Worked problems in binder design: a minibinder for a bacterial transcription regulator

The target is the transcriptional regulator of NAD metabolism from Paenibacillaceae, possibly one domain of it, and the binder is a 67-residue minibinder.

Target sequence: MSDRTERQKKLLNELASVDGAISGSELAERCQVTRQVVVHDIAILRAAGEPIVSTPRGYLLQRSPRLEERVLSVYHPPELTGVELQILVDYGFQIKDVIVEHPFYGELRGSLQLSSRRDVADFLKQIEANTGTLLSTLTDGYHLHTIQANSFAYLQEAIEQLQKNGIRVMA

Starting binder, the first incumbent: GVVERYGLPEPDYGFMAFFVRAIRAIDRDPSLSLAERRALLREALAEQERRYPEAPPLTVRFPDEPQ

The two are predicted to dock like this:
Amino acid sequence: MSDRTERQKKLLNELASVDGAISGSELAERCQVTRQVVVHDIAILRAAGEPIVSTPRGYLLQRSPRLEERVLSVYHPPELTGVELQILVDYGFQIKDVIVEHPFYGELRGSLQLSSRRDVADFLKQIEANTGTLLSTLTDGYHLHTIQANSFAYLQEAIEQLQKNGIRVMA
Amino acid sequence: GVVERYGLPEPDYGFMAFFVRAIRAIDRDPSLSLAERRALLREALAEQERRYPEAPPLTVRFPDEPQ
């Protein structure tokens, strides 16, 4: 217990030392603690204001400058998911989440935190084994993304590329 | 609970996959009222959170519910 602050400092340093997400299990190994301790320490660090984000690949320390947000409403079949996400990240947008409006359950929101082609590939690999694992399949392909960027100057070009690839973008 | 009721797999790092499967099973059950469907979905959220508290959050905001 006497080393709690130093333990949390080491955990934060490990997050800062990687370019991308790091799993709770790998953090536990590096910090020589259990995974349960990592979860506990992350919760404390988040409550203290550290910008630690959970992703499908683990924890990420978000060090981005101030970003603006837009919500993009789209429709496409599930096989175009990779194309959609890749176009968005190629135009420099970070994809924060996916949102579906379900007639019975209302708003369902899942965190994505995708910012690179590598992130998209890792995400697609995660869902590859089970078609229909996307939230958008619950709504026949209608969904929204919160996207983040320093500038949306190229958003219209990205929309045109999405539409050229069979992805409908709605107002 | 909801896992046993529908034979759902345990939640994993594919936490969205677990929820999609849970929602589909609940949707396909004709014996349920709307209130029961929503309660079972909340159970599924609780099971994921208990099993993998470090997983990325999935949030649900039911329509017509007071805040």

All the structures and binding effects described here are computed predictions, and none has been measured.

The first design puts three mutations into the starting binder: D27N in helix 2, and T59D and R61L in strand 1. How does it compare with the incumbent?

Result: It is expected to reduce affinity sharply, so the incumbent stays. In the incumbent, Asp27 hydrogen-bonds to the target's His102 and Tyr105, while Thr59 and Arg61 pair backbone to backbone with the target's Arg109 and Glu107. The model finds no reliable placement for the new design, so there are no new contacts to compare. All three mutations change charge at contact positions, which may be more than the interface absorbs, but none can be singled out.

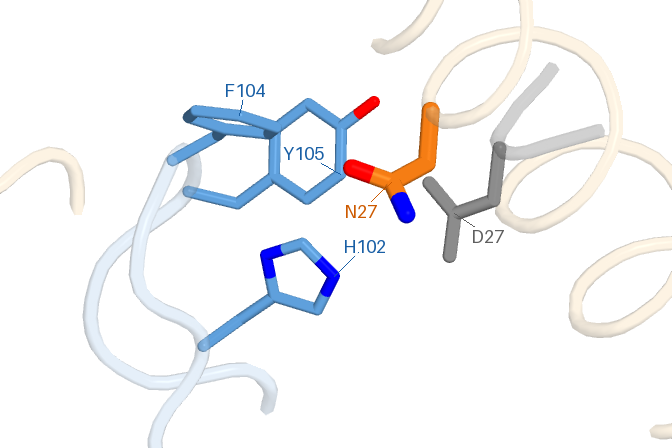
Close-up of D27N with the target's His102, Phe104 and Tyr105; the old side chain is gray, the new one orange and the target's residues blue. These views use one predicted model apiece and draw its polar contacts as dashes; the text goes by what most predictions agree on, which may be fewer bonds.

Next, the same incumbent receives Y13H in a loop, R24T in helix 2 and P56M in a later loop. Does the trio help?

Result: This design is expected to reduce affinity, and the incumbent is kept. His13 finds the target's Thr131, where Tyr13 made only slight contact. Thr24, however, loses Arg24's hydrogen bond to the target's Thr137, and Met56 gives up the place of the binder's Pro56 against the target's Ser54, Thr55 and Pro56. Asp27 also loses its bond to His102. A flexible Met probably holds a loop contact less well than a rigid Pro, though the three mutations are not separated.

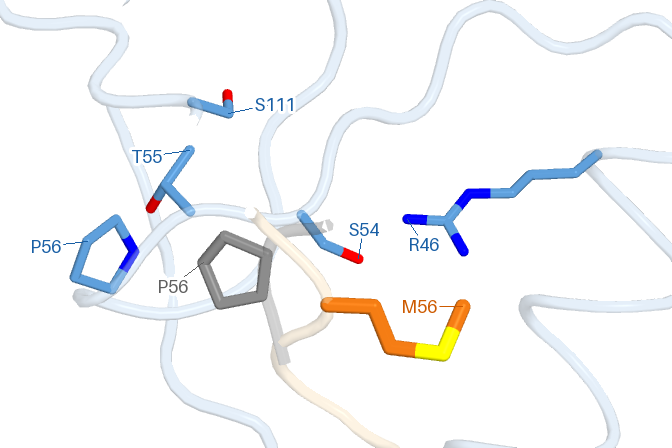
Close-up of P56M with the target's Arg46, Ser54, Thr55, Pro56 and Ser111.

Now try F15N in a loop with R24Q and I26L, both in helix 2. What should we expect?

Result: The design is expected to enhance affinity and becomes the incumbent. Phe15 had no steady contact, whereas Asn15 rests against the target's Asn130, a pairing of polar side chains that plausibly suits both. Gln24 loses the hydrogen bond to Thr137 and only grazes Thr137 and Leu138, and Leu26 touches Tyr105 as lightly as Ile26 did. Elsewhere, Tyr13 gains the target's Pro56 and Leu58 gains Leu108, while Asp27 drops its bond to Tyr105. The gain belongs to the set.

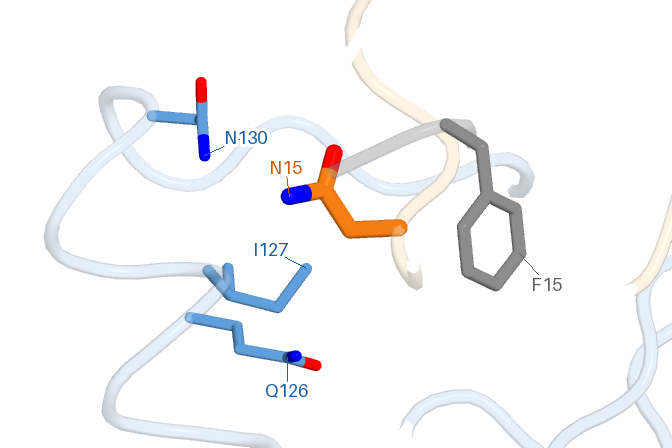
Close-up of F15N with the target's Gln126, Ile127 and Asn130, the old binder laid onto the new pose.

The next design, built on that incumbent, returns Phe to position 15 with N15F and adds P53T in another loop. Is this a step forward?

Result: It is expected to reduce affinity, so Asn15 and Pro53 remain. Phe15 leaves the target's Asn130 for Gly110, and Thr53 has only a light touch on Val39 and Tyr59, where Pro53 sat firmly against Val39. Tyr13 loses Pro56, Arg37 loses Phe104, and Asp27 trades its bond to His102 for one to Tyr105. An apolar ring is probably a poorer match than Asn for this polar spot, but P53T may share the blame.

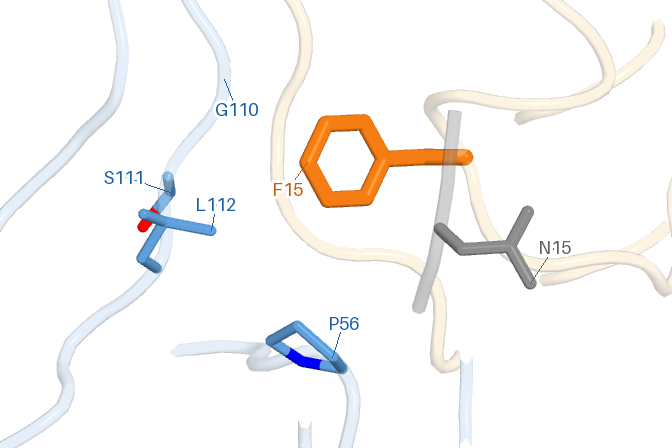
Close-up of N15F with the target's Pro56, Gly110, Ser111 and Leu112, the old binder laid onto the new pose.

Consider R21E in helix 2, a reversal of charge, together with D64G in the loop near the end of the chain. Which way does the prediction move?

Result: The pair is expected to enhance affinity and is carried forward. Arg21 only brushed the target's Thr131 and Thr133, and Glu21 touches nothing steadily; position 64 is free of the target before and after. Gln24 gains Leu138 and Val60 gains Tyr105, but Tyr13, Pro53 and Pro56 lose contacts with the target's Pro56, Val39 and Ser54. These contacts do not explain the improvement.

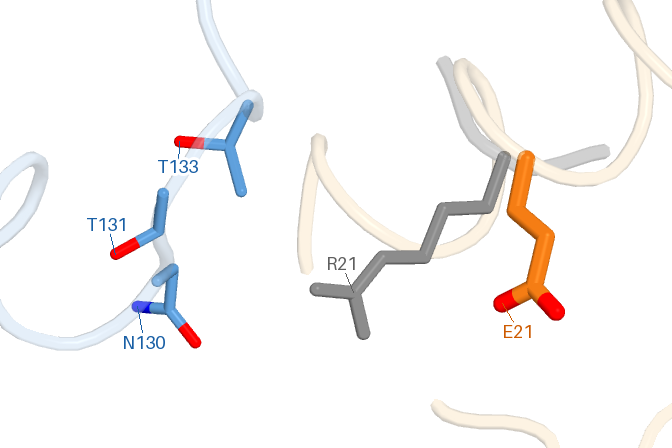
Close-up of R21E with the target's Asn130, Thr131 and Thr133.

The new incumbent now takes A55S and P57A in the loop before the strand, and T59E in strand 1. What do they do together?

Result: They are expected to enhance affinity, and the design becomes the incumbent. Glu59 keeps the backbone pairing that Thr59 had with the target's Arg109. Ser55, like Ala55, makes no steady contact, and Ala57 keeps a light touch on Arg109 and Gly110 but loses Ser111. Gln24 loses Leu138. A negative side chain near the positive Arg109 could help through charge, although no salt bridge appears in the model and the mutations are not separated.

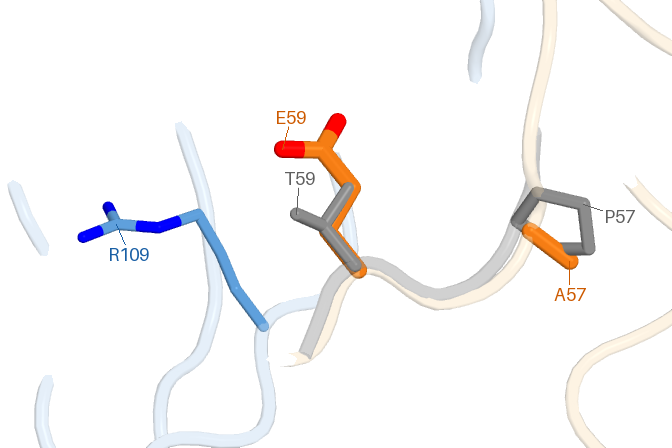
Close-up of T59E and P57A with the target's Arg109, the old binder laid onto the new pose.

Here the mutations are Q24M in helix 2, R38E in helix 3 and F62M in the loop after the strand. Does the design gain or lose?

Result: It is expected to reduce affinity sharply, and the incumbent stands. Arg38's side chain had hydrogen-bonded to the backbone of the target's Phe104 and lain against Tyr105; Glu38 loses the bond and only grazes Tyr105. Met24 gains Thr137, Met62 keeps Phe62's contact with Tyr105, and Met16 gains Gly110. Arg37 loses Phe104 and Val60 loses Tyr105. The missing bond at position 38 is a likely part of the cause, alongside two other mutations.

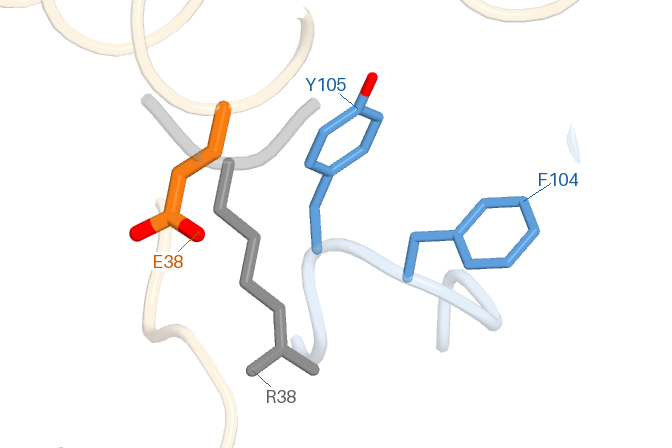
Close-up of R38E with the target's Phe104 and Tyr105.

Suppose E54G and S55D alter the loop while R61T alters strand 1. What is the net effect?

Result: Affinity is expected to stay about the same, and the incumbent is retained. Gly54's backbone hydrogen-bonds to the target's Arg46, where Glu54 only skimmed Ser54, and Asp55 bonds to the target's Ser54 and Tyr59, where Ser55 had nothing. Thr61 keeps the backbone pairing with Glu107 but loses Arg61's side-chain packing and salt bridge there. Perhaps that salt bridge adds little once the strand is paired.

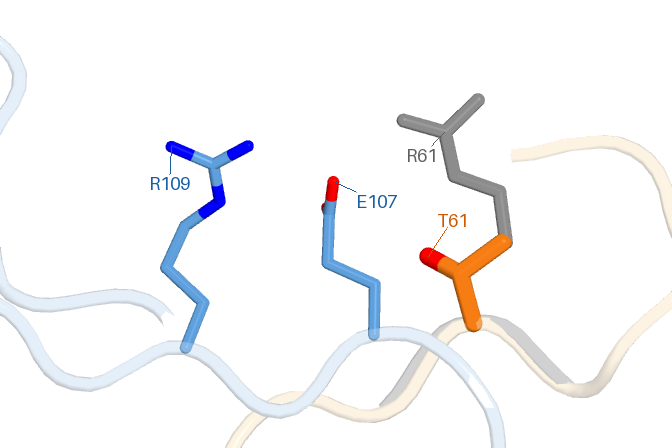
Close-up of R61T with the target's Glu107 and Arg109.

What follows from I23V in helix 2, L58F in the loop and R61F in strand 1?

Result: A sharp reduction in affinity is expected, so none of the three is kept. Val23 still meets the target's Tyr105 and Leu138, but Phe58 moves from Leu108 to Gly110. Phe61 keeps the backbone pairing and its packing against Glu107, without the salt bridge. Met16 gains Leu134, and Phe19 gains Leu108 and Leu135, so added apolar contact does not rescue the design. An apolar ring beside a charged Glu is a probable mismatch, though only one of three possible causes.

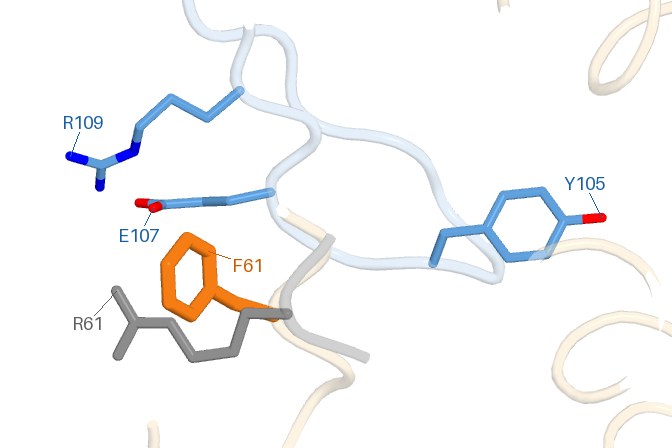
Close-up of R61F with the target's Tyr105, Glu107 and Arg109.

Now L41F changes helix 3, while E59W and R61S change strand 1. Does a larger aromatic surface pay?

Result: This design is expected to reduce affinity sharply and is set aside. Trp59 keeps the backbone pairing with the target's Arg109 and adds packing on Arg109 and Ser111, and Phe41 stays against Tyr105 as Leu41 did. Ser61 holds the pairing with Glu107 but loses the packing and salt bridge. Met16 gains Gly110 and Ile23 gains His102, while Asp27 loses its bond to His102. Removing both strand charges may cost more than the new packing returns, but L41F is not ruled out.

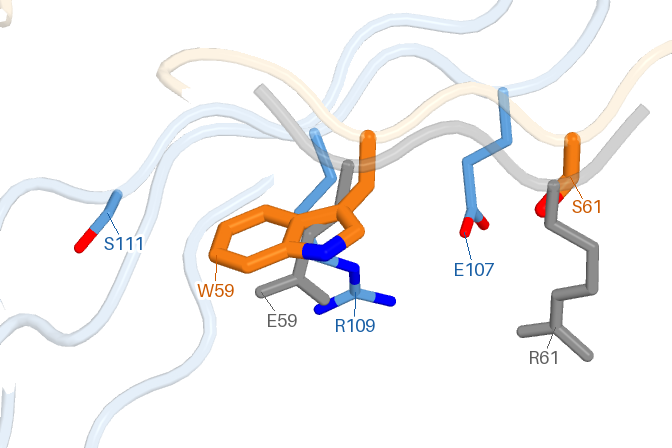
Close-up of E59W and R61S with the target's Glu107, Arg109 and Ser111.

The next pair looks mild: I23L in helix 2 and S55T in the loop. How much can it matter?

Result: Quite a lot, since the pair is expected to reduce affinity sharply; the incumbent remains. Leu23 meets the same target residues as Ile23, Tyr105 and Leu138, and Thr55 merely skims Ser54. Glu54 gains a salt bridge with the target's Arg35 and packing on Tyr59. Against that, Ala17 loses Thr133, Asp27 loses its bond to His102 and Val60 loses Tyr105. Leu is as greasy as Ile but shaped differently, which may disturb the fit around it.

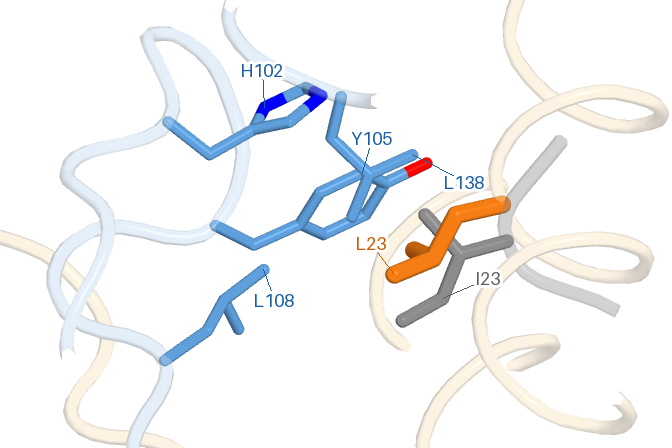
Close-up of I23L with the target's His102, Tyr105, Leu108 and Leu138.

Take Q24I in helix 2, S55D in the loop and R61N in strand 1. Better or worse than the incumbent?

Result: Worse, with affinity expected to fall, so the incumbent continues. Ile24 settles on the target's Leu138, which Gln24 only grazed, and Asp55 has a slight touch on Ser54. Asn61 keeps the backbone pairing and packing and hydrogen-bonds to Glu107 in place of the salt bridge. Met16 loses Leu135 and Ala17 loses Thr133. Lost apolar contact along helix 2 may outweigh the local gains, but the mutation responsible is unclear.

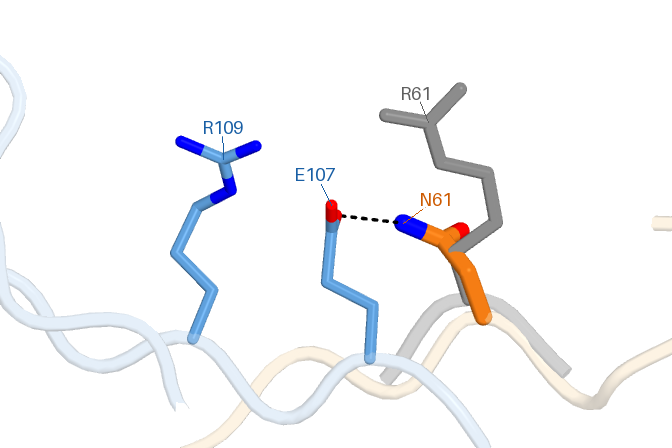
Close-up of R61N with the target's Glu107 and Arg109.

Three loop mutations come next: P53N, E54R and L58I. What is their combined effect?

Result: They are expected to reduce affinity, and the incumbent is unchanged. Ile58 leaves the target's Leu108, where Leu58 had packed, and just reaches Arg109. Asn53 is as free of the target as Pro53 was, and Arg54 loses Glu54's faint contact with Ser54. Met16 gains Gly110, while Arg61 loses its salt bridge with Glu107. The lost apolar contact at position 58 is a plausible reason, not an isolated one.

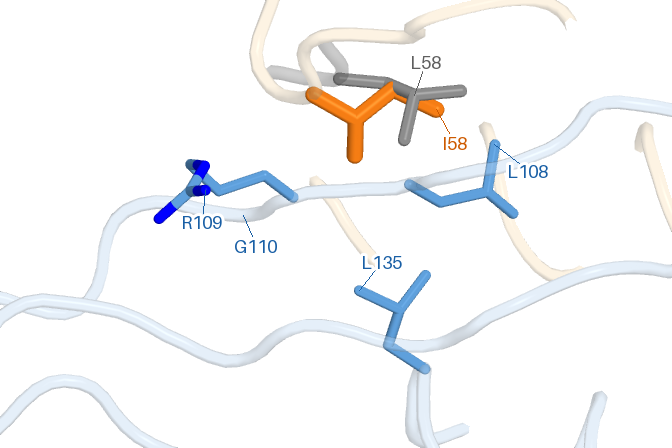
Close-up of L58I with the target's Leu108, Arg109, Gly110 and Leu135.

Would I23Y in helix 2, with E54D and F62V in two loops, improve matters?

Result: No; affinity is expected to drop sharply, and the incumbent holds. Tyr23 keeps the target's Tyr105 and Leu138 and adds a hydrogen bond to His102, and Asp54 gains a salt bridge with Arg35 and packing on Val39 and Tyr59. Yet the whole pose shifts. Val62 only skims Phe104, Tyr105 and Gly106, Asp27 loses His102, and Arg37 loses Phe104 and Tyr105, though Phe19 gains Leu108 and Leu138 and Met16 gains Gly110. The larger Tyr may push the helix out of place, with the smaller Val62 adding to the loss.

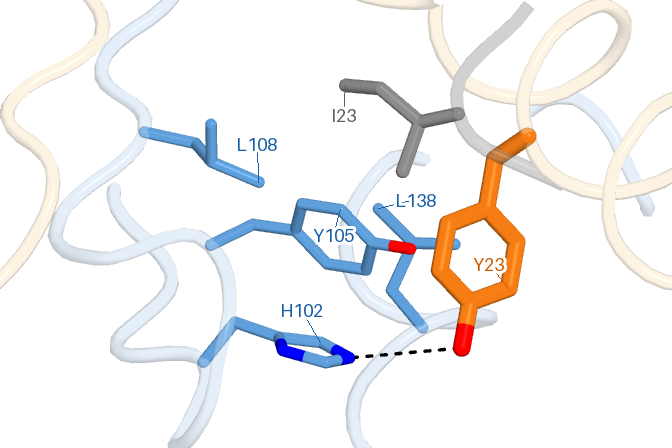
Close-up of I23Y with the target's His102, Tyr105, Leu108 and Leu138.

This time two aromatic residues enter, L41W in helix 3 and R61Y in strand 1. What does the model say?

Result: The design is expected to reduce affinity sharply and is not adopted. Trp41 keeps Leu41's packing on the target's Tyr105 and adds a hydrogen bond to its backbone. Tyr61 pairs with Glu107 through the backbone but loses the side-chain packing and salt bridge. Met16 gains Gly110, Leu26 gains Tyr105, and Asp27 swaps His102 for Tyr105; Arg38 and Val60 both lose Tyr105. Two bulky rings probably strain the surrounding fit, and the design cannot say which matters more.

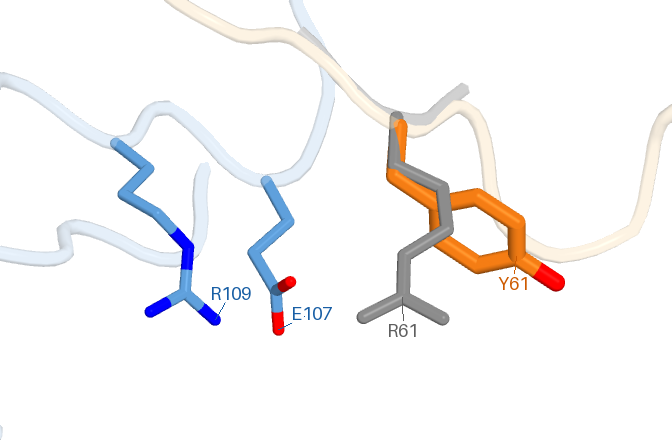
Close-up of R61Y with the target's Glu107 and Arg109.

Try R37W in helix 3 with E54Y and F62M in the loops. Can the interface take them?

Result: Apparently not, as affinity is expected to fall sharply; the incumbent stays in place. Arg37 had packed against the target's Phe104 and Tyr105, Phe62 against Tyr105, and Glu54 had skimmed Ser54. The model cannot place the new design with confidence, so its contacts explain nothing further. Swapping a long charged side chain for a bulky ring at position 37 is one possible cause.

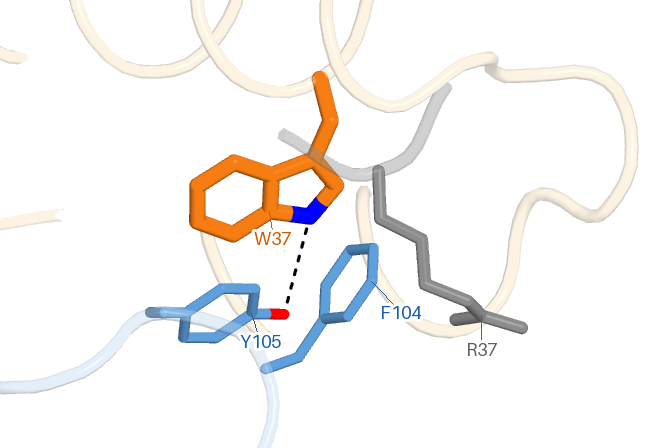
Close-up of R37W with the target's Phe104 and Tyr105.

What about L34V in helix 3, R61W in strand 1 and F62L in the loop beyond it?

Result: This design too is expected to reduce affinity sharply, and the incumbent is kept. Its listed contacts look healthy: Val34 still meets the target's Phe104, Leu62 still meets Tyr105, and Trp61 keeps the backbone pairing and packing on Glu107, losing only the salt bridge. Glu59 even gains a salt bridge with Arg109. The contacts therefore do not account for the size of the fall, though replacing a charged residue beside Glu107 with a bulky ring is a reasonable suspect.

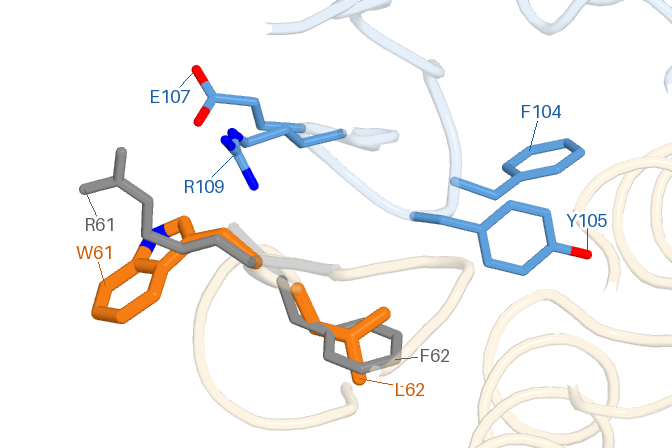
Close-up of R61W and F62L with the target's Phe104, Tyr105, Glu107 and Arg109.

Two Met residues now replace helix residues: L26M in helix 2 and R38M in helix 3. What happens?

Result: Affinity is expected to decrease, and the incumbent remains. Met26 touches the target's Tyr105 as lightly as Leu26 did. Met38 keeps Arg38's packing on Tyr105 but loses the hydrogen bond to the backbone of Phe104, which a Met side chain is poorly suited to replace. Val60 also loses Leu108. The lost bond is the likelier reason, since position 26 hardly changes.

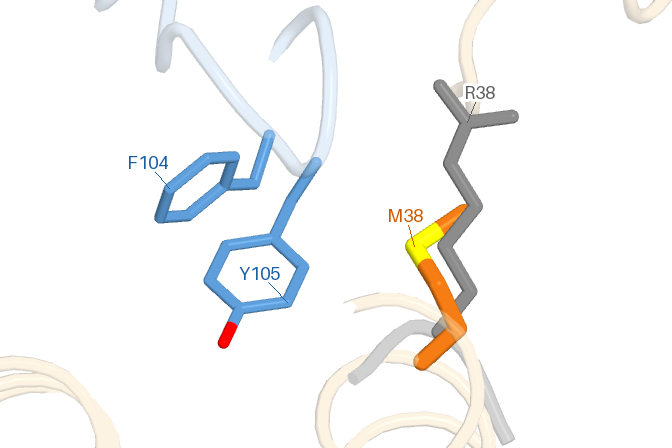
Close-up of R38M with the target's Phe104 and Tyr105.

Finally, M16E in helix 2, E54K in the loop and R61Q in strand 1 go in together. Where does the design land?

Result: Affinity is expected to be about unchanged, so the incumbent is not replaced. Glu16 exchanges Met16's packing on the target's Leu135 for slight touches on Val98, Gly110, Thr133 and Leu135. Lys54 loses the faint contact with Ser54, and Gln61 keeps the backbone pairing with Glu107 without the packing or salt bridge. Leu58 also loses Leu108. A polar Gln seems an acceptable stand-in for Arg61 here, though the other mutations could mask a small cost.

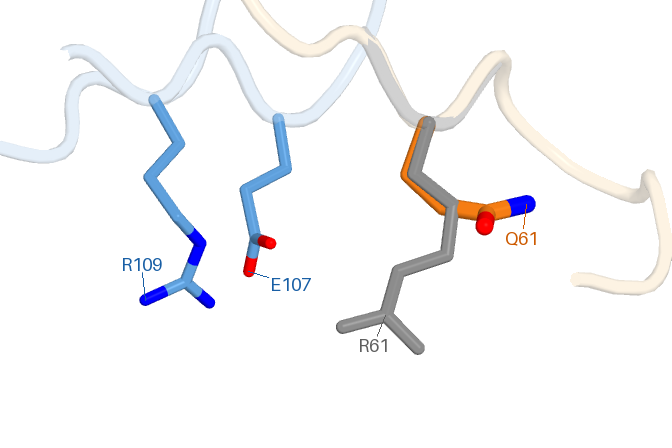
Close-up of R61Q with the target's Glu107 and Arg109.

The best design overall is the incumbent formed by A55S, P57A and T59E on top of the two earlier improvements. It differs from the starting binder by F15N, R21E, R24Q, I26L, A55S, P57A, T59E and D64G, and is expected to enhance affinity greatly over it, with a confidently modelled interface.

Final binder: GVVERYGLPEPDYGNMAFFVEAIQALDRDPSLSLAERRALLREALAEQERRYPESPALEVRFPGEPQ

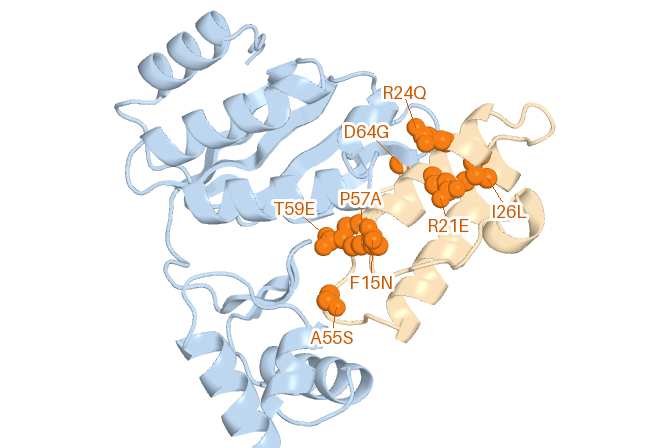
The whole final complex, with the target pale blue, the binder pale orange and the side chains that differ from the start shown as orange spheres.

What does this target want from a binder? The predictions favor an apolar patch on helices 2 and 3 set against the target's Tyr105, Leu135 and Leu138. Ile23 is its most sensitive member: Val, Leu and Tyr all appear only in designs predicted to be far worse. Leu41 is best left alone, since Phe and Trp fare no better, though always in company. Met16 looks more forgiving, as one design with Glu there holds level.

Around that patch, the predictions favor a positive, hydrogen-bonding side chain at position 38, where both Glu and Met lose the bond to Phe104's backbone. They also favor keeping Asp27 and Arg37, each tested once and in mixed company. Gln is the best choice seen at position 24, and Asn at position 15.

In the strand, backbone pairing with Glu107 and Arg109 is the constant feature, but it is not sufficient. Glu suits position 59. At position 61 Arg is safe, Thr and Gln appear tolerable, and the apolar or aromatic replacements Leu, Phe, Tyr and Trp are best avoided. Next to the strand, Leu58 and Phe62 are worth keeping, since no replacement tried there comes with a predicted gain. Position 54 makes little contact and tolerates Gly or Lys in designs that hold level.

The broader lesson is that added contacts do not guarantee better predicted binding. Several designs gain packing or hydrogen bonds and still fall, so fit and charge deserve as much attention as contact. Because most mutations were tested in groups, these preferences are starting points for single-mutation tests, not settled rules.